User: A leucine on one of the target's helices lies among several side chains of my 67-residue minibinder. The target is a CdiI immunity protein domain-containing protein from Pasteurellaceae.

Target sequence: MYQNLKYLFSSYFHQDWMLTEGETLEDVLNSFKRNESVEILQKVVCELSILLDQKYVGEDFVYSLGCFMIPEKEPDGNILLWLRKIQKYLELT

Starting binder: SRRRVEELRERAAPLLQELRRPPPIPDEFKDRAHAKFLARAEGKSKEEILEAYLEFARELVEYIRSQ

A model of the two together, with the target as the first chain:
Amino acid sequence: MYQNLKYLFSSYFHQDWMLTEGETLEDVLNSFKRNESVEILQKVVCELSILLDQKYVGEDFVYSLGCFMIPEKEPDGNILLWLRKIQKYLELT
Amino acid sequence: SRRRVEELRERAAPLLQELRRPPPIPDEFKDRAHAKFLARAEGKSKEEILEAYLEFARELVEYIRSQ
Repeated sequence: MYQNLKYLFSSYFHQDWMLTEGETLEDVLNSFKRNESVEILQKVVCELSILLDQKYVGEDFVYSLGCFMIPEKEPDGNILLWLRKIQKYLELT
Repeated sequence: SRRRVEELRERAAPLLQELRRPPPIPDEFKDRAHAKFLARAEGKSKEEILEAYLEFARELVEYIRSQ
């Protein structure tokens, strides 16, 4: 359940991500795309689609998957727009 | 300098790749190694911080390889 998303967050969004991956979300995602297979990339995109069918996702969910980046949040705390931003970026060729 | 930072990141890349799917590392060992990194990095330039991080990554990889 969300194992590939967990891999993304724990391996690329780890506590020192700003040092090792870059300064922006896009830098982190570029590093992931450079270092991982198309198969893993597609699995992450699919897991994001399942997650994006929810009405609400809070930031604690991604922290539980090992994410140390603070997501962009809507006023109610919802991070679905941030997650959709990630999915859209990973779908770019 | 920007060139030195890029060189350090390139040297770190194979170590980081090995650490992305590691066998278990005891939390005590990882936390102690990371604390040493933080102490070495305090107040340093970006280049010096990356050098300290390279040492941290190498320490974890050496632990993994010794198991």

How do the two fit together?

Expert: That leucine is target Leu19, and binder Phe37, Ile49, Leu50 and Tyr53 gather around it. The target also presents the aromatic Tyr7 and Tyr12 and the acidic Asp16, Glu21, Glu23 and Glu36. All structures here are computed, and outcomes come from scoring their interfaces, not from measurement. Each round is compared with the reference, the best design so far.

User: What do Arg20Leu in helix 1 and Phe56His in helix 3 do together?

Expert: The pair ranks worse. Binder Arg20 lies against target Tyr7, Ser11 and Tyr12, hydrogen-bonds to the latter two and forms a salt bridge with Glu21, while binder Phe56 only grazes target Asp16. The variant cannot be placed reliably. Leucine lacks the charge for that bridge, but either edit could be responsible.

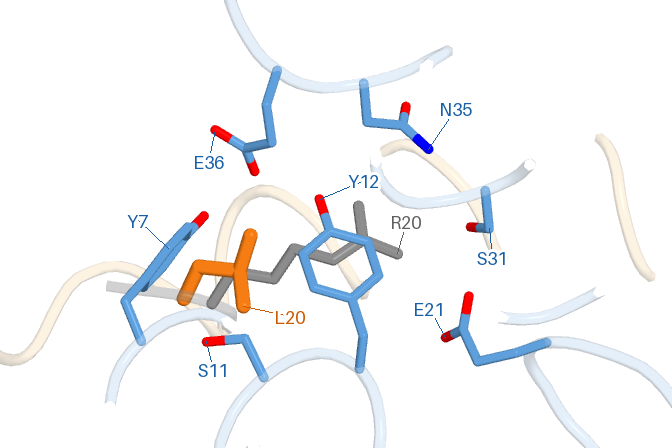
Arg20Leu on the reference pose, old side chain gray and new orange, with target residues including Tyr7, Tyr12 and Glu21 in blue. The close-ups each come from a single predicted structure, whose polar contacts are dashed; the text goes by what most predictions agree on, which may be fewer bonds.

User: And Arg20Ser alone?

Expert: It is inferior by the score, with an uncertain pose. Serine is polar, but probably too short to span the target's tyrosines and reach Glu21.

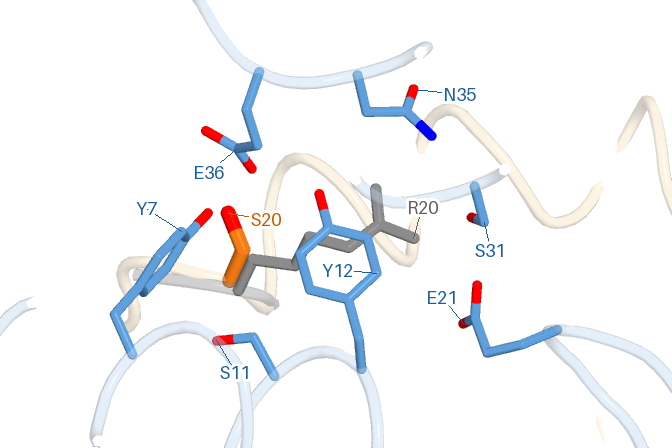
Arg20Ser overlaid on the reference pose beside target Tyr7, Ser11, Tyr12 and Glu21.

User: What about Asp27Glu in helix 2?

Expert: The ranking is essentially unchanged. Neither acid makes lasting contact with the target, so the extra length seems immaterial. The starting design remains the reference.

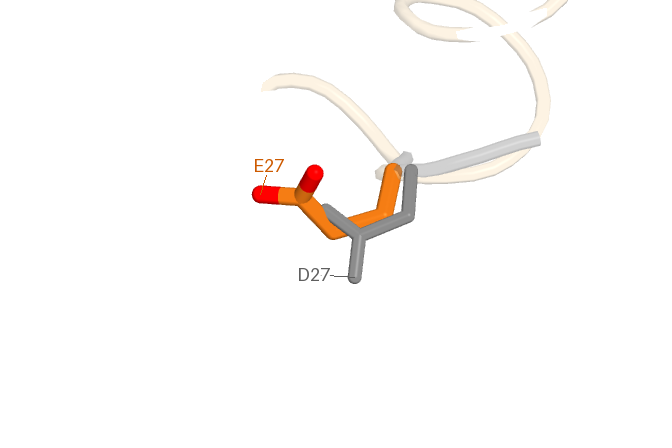
Asp27Glu, with no target residue near enough to draw.

User: How does Arg21Tyr fare, in the loop after helix 1?

Expert: Computed binding goes down sharply. Binder Arg21 rests against target Tyr7 and pairs with Glu36. The variant has no dependable pose, perhaps because a neutral ring cannot replace that charge pairing.

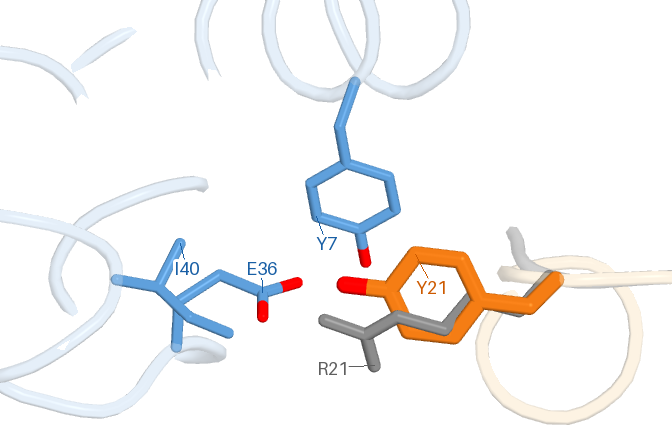
Arg21Tyr on the reference pose, near target Tyr7, Glu36 and Ile40.

User: What happens with Phe56Asn?

Expert: The modelled interface deteriorates, and the binder's placement becomes doubtful. Phenylalanine's faint contact with target Asp16 hardly explains this, though the ring might support the binder's own fold.

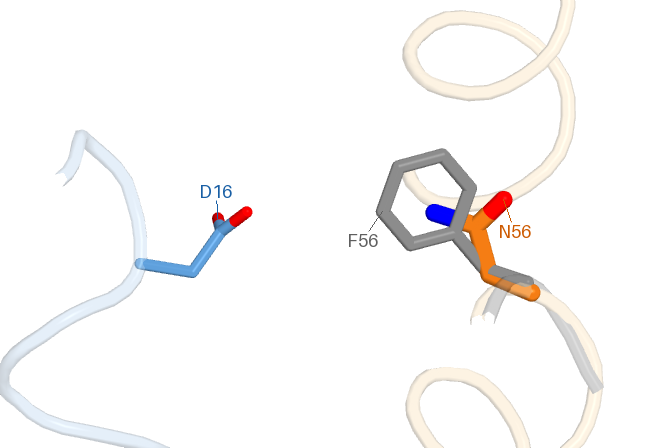
Phe56Asn superimposed on the reference pose by target Asp16.

User: And His34Glu, in helix 2?

Expert: This variant is expected to be a much weaker binder. Binder His34 sits against target Gln15 and Asp16 and hydrogen-bonds to the aspartate. No clear pose emerges for glutamate, which would plausibly be repelled by that acid.

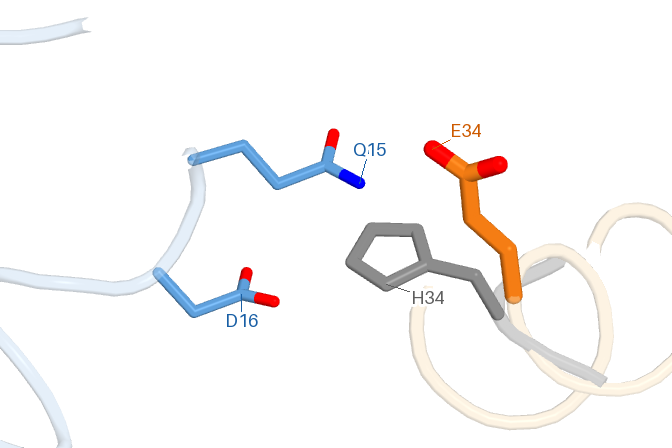
His34Glu on the reference pose, with target Gln15 and Asp16.

User: What does Leu50Gln do in helix 3?

Expert: It ranks far worse, without a settled pose. Binder Leu50 meets target Leu19, and a polar amide is probably a poor substitute in this leucine-to-leucine contact.

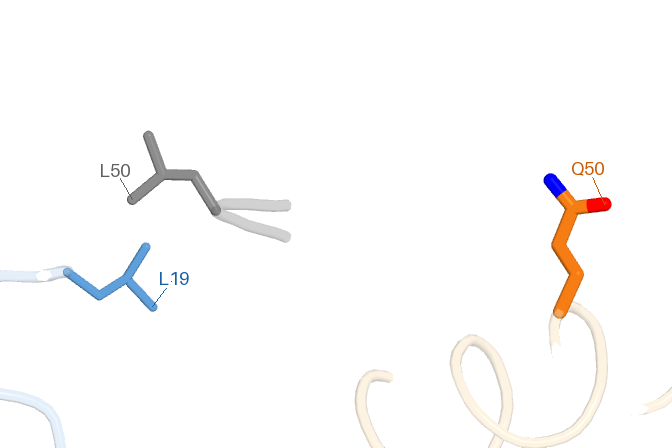
Leu50Gln laid over the reference pose beside target Leu19.

User: How about Tyr53Glu, a turn further along?

Expert: The modelled interface deteriorates greatly. Binder Tyr53 covers target Asp16, Leu19 and Thr20. The new arrangement is uncertain, but glutamate presumably gives up that broad packing while bringing negative charge toward the aspartate.

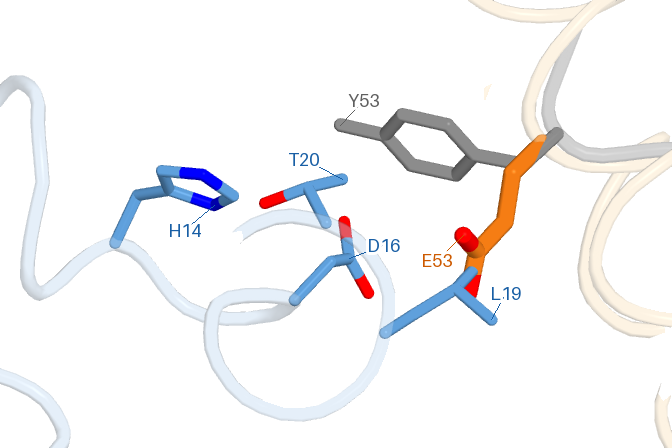
Tyr53Glu on the reference pose, with target His14, Asp16, Leu19 and Thr20.

User: Back in the loop, what about Arg21Val?

Expert: It is far inferior by the score and has no reliable pose. Like tyrosine, valine cannot form a salt bridge with target Glu36, which suggests that arginine's charge or reach matters here.

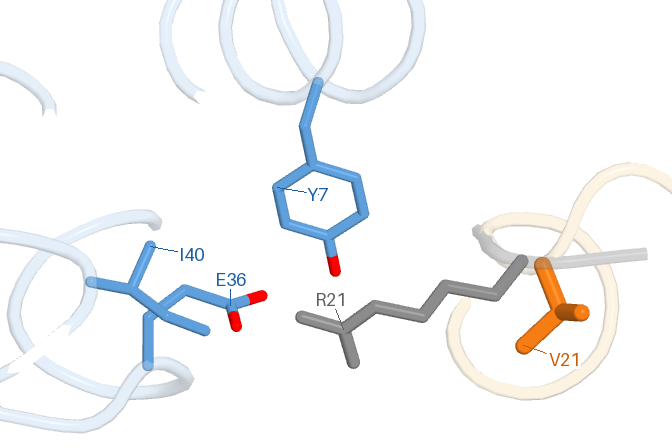
Arg21Val near target Tyr7, Glu36 and Ile40.

User: What if a round combines Arg20Trp and Tyr53Asn?

Expert: Computed binding drops steeply, and the pose is unresolved. Tryptophan cannot keep the salt bridge to target Glu21, and asparagine offers target Leu19 and Thr20 much less surface than tyrosine. Their separate costs are unknown.

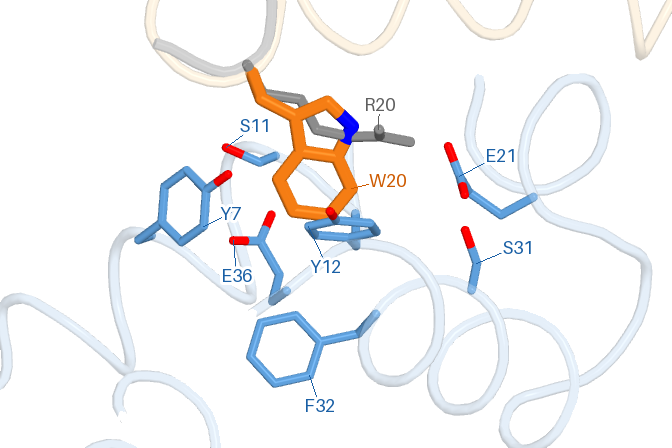
Arg20Trp overlaid on the reference pose near target Tyr7, Tyr12, Glu21 and Phe32.

User: And Arg20Phe with Leu50Ile?

Expert: That design ranks worse, with no trustworthy placement. Phenylalanine lacks arginine's polar tip, and isoleucine branches differently from leucine, which may alter the fit against target Leu19. Either could contribute.

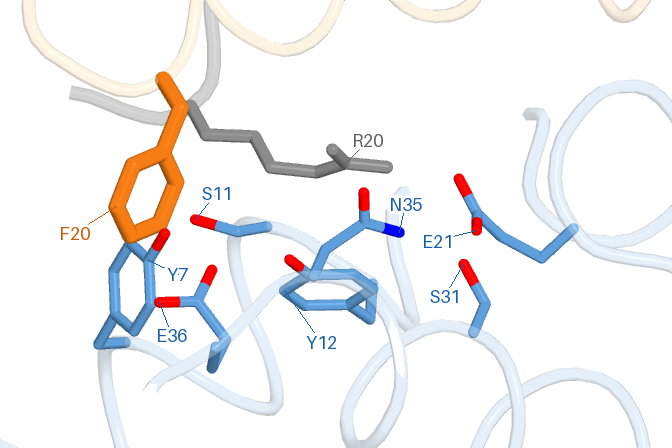
Arg20Phe on the reference pose beside target Tyr7, Ser11, Tyr12 and Glu21.

User: What comes of Leu50Glu?

Expert: A much weaker binder is expected, so the starting design is still the reference. The pose is unclear, but burying a charge against target Leu19 is likely costly. Together with the glutamine result, this suggests a need for a nonpolar side chain.

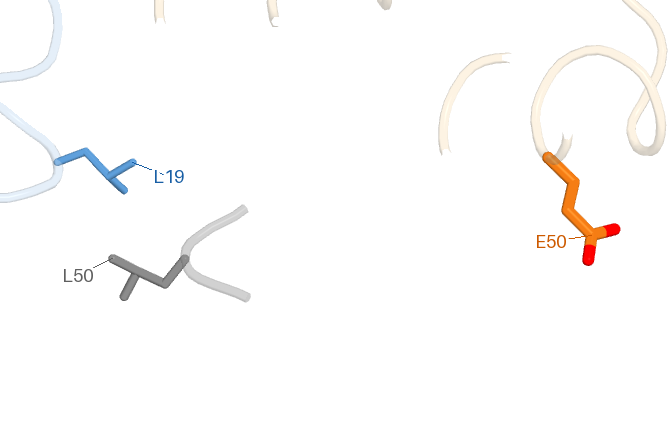
Leu50Glu superimposed on the reference pose at target Leu19.

User: How does Leu16Arg fare in helix 1?

Expert: The modelled interface improves greatly, and this becomes the reference. Binder Leu16 touches only target Thr20. Arginine keeps that contact, reaches target His14, hydrogen-bonds to the Ser11 backbone and forms a salt bridge with Glu21. These additions apparently outweigh binder Arg20 losing its packing against target Ser11.

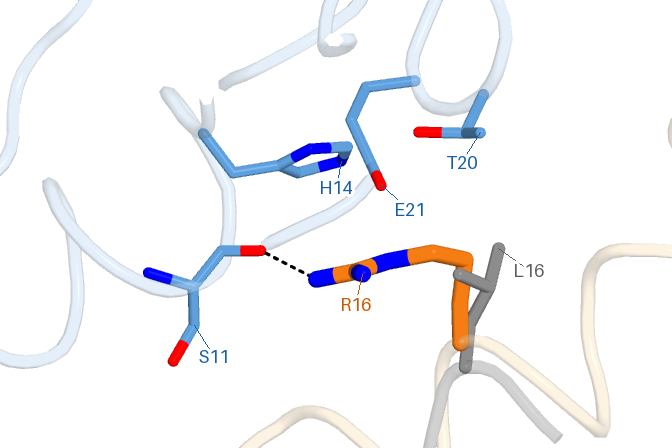
Leu16Arg with target Ser11, His14, Thr20 and Glu21.

User: On that background, what does Ile49Gln do in helix 3?

Expert: Computed binding goes up, and the edit is carried forward. Both side chains lie against target Leu19. Elsewhere, binder Arg20 regains its packing with target Ser11, and binder Phe37 now meets target Asp16. A small shift in seating may be the reason, since the local contact does not explain the gain.

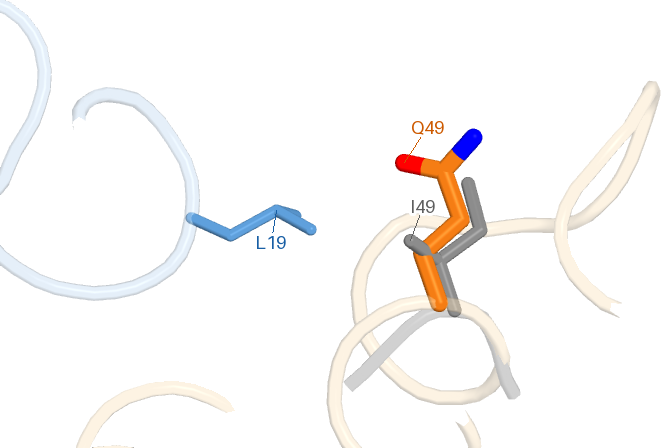
Ile49Gln beside target Leu19.

User: What about the reversal Arg16Leu together with His34Tyr?

Expert: The combination is superior by the score and becomes the reference. Binder Leu16 gives up arginine's extra contacts, keeping only target Thr20. Binder Tyr34 hydrogen-bonds to target Gln15 as well as Asp16, and still rests against the latter.

Other contacts appear too: binder Arg9 touches target Glu21, binder Gln17 hydrogen-bonds to target Glu36, and binder Lys46 bonds to the backbone of target Met18. Tyrosine's longer reach may suit this polar loop, but neither edit is isolated on this background, so the credit belongs to the pair.

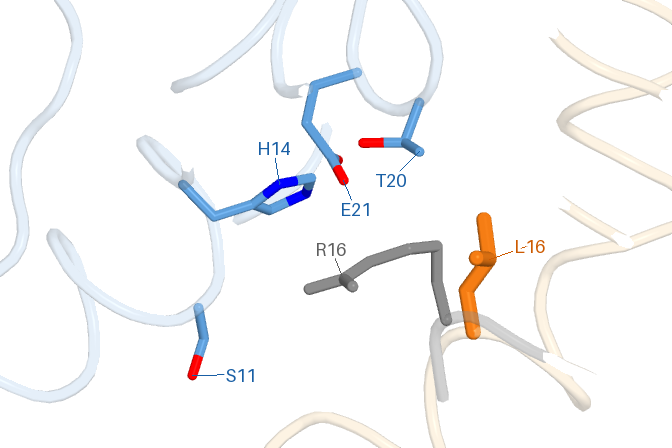
Arg16Leu with target Ser11, His14, Thr20 and Glu21.

User: How do Arg2Tyr in helix 1 and Phe37Lys in helix 2 fare?

Expert: They rank far worse, leaving the pose in doubt. In the reference, binder Arg2 pairs with target Glu23, and binder Phe37 lies across target Asp16 and Leu19. Losing the salt bridge, placing a charge by the leucine, or both could account for it.

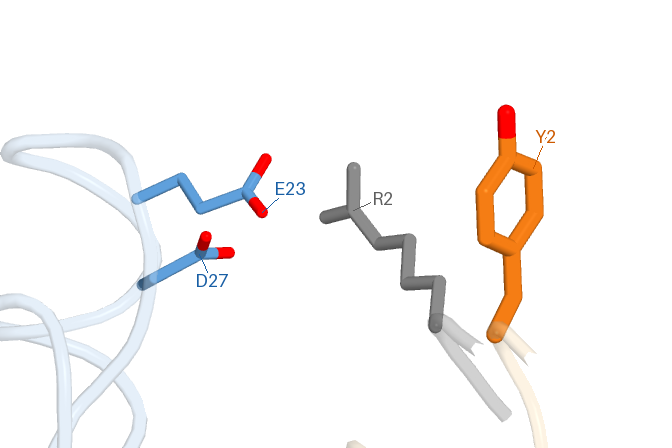
Arg2Tyr on the reference pose near target Glu23 and Asp27.

User: And Phe37Gly by itself?

Expert: Computed binding falls a long way, and no convincing pose is found. Glycine removes the ring that covers target Asp16 and Leu19, and may also loosen the binder's second helix. The reference stands.

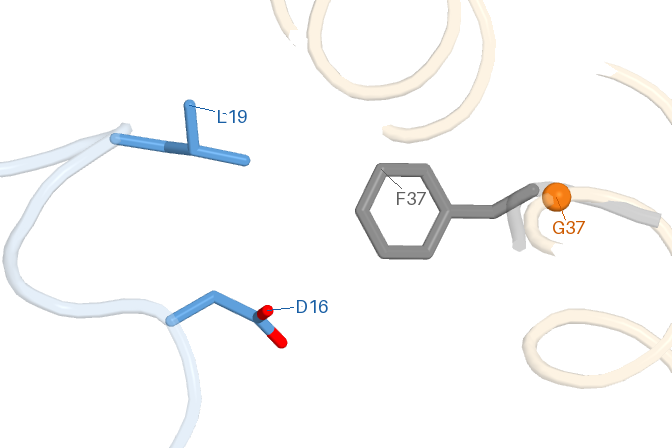
Phe37Gly overlaid on the reference pose with target Asp16 and Leu19.

User: Which design ranks best overall?

Expert: The one carrying His34Tyr and Ile49Gln, with binder position 16 back at leucine. It ranks far better than the start, and its interface is predicted with confidence.

Its sequence: SRRRVEELRERAAPLLQELRRPPPIPDEFKDRAYAKFLARAEGKSKEEQLEAYLEFARELVEYIRSQ

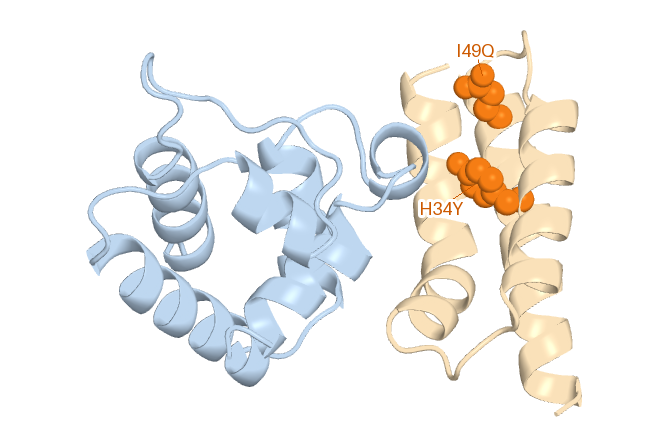
The whole final complex, target pale blue and binder pale orange, with side chains that differ from the start as orange spheres.

User: What does this target want from a binder?

Expert: The predictions favor hydrophobic cover for target Leu19 from binder Phe37 and Leu50, with Gln49 alongside and the Tyr53 ring over target Asp16 and Thr20.

Around that patch, they favor long, positive side chains. Binder Arg20 engages the target's tyrosines and Glu21, while binder Arg21 rests on target Tyr7, although its salt bridge is absent from the best design. Binder Arg2 and Lys46 pair with target Glu23, and binder Arg9 bonds to the target's backbone, but none of these three is tested alone.

The target's Gln15 and Asp16 appear to suit a hydrogen-bonding ring at binder position 34. At binder position 16, arginine is favored alongside His34, yet leucine with Tyr34 ranks higher still; arginine with Tyr34 is untested.

In the binder, the predictions argue against acids at positions 34, 50 and 53, glutamine at 50, replacing Arg20 or Arg21, and removing the rings of Phe37 or Phe56.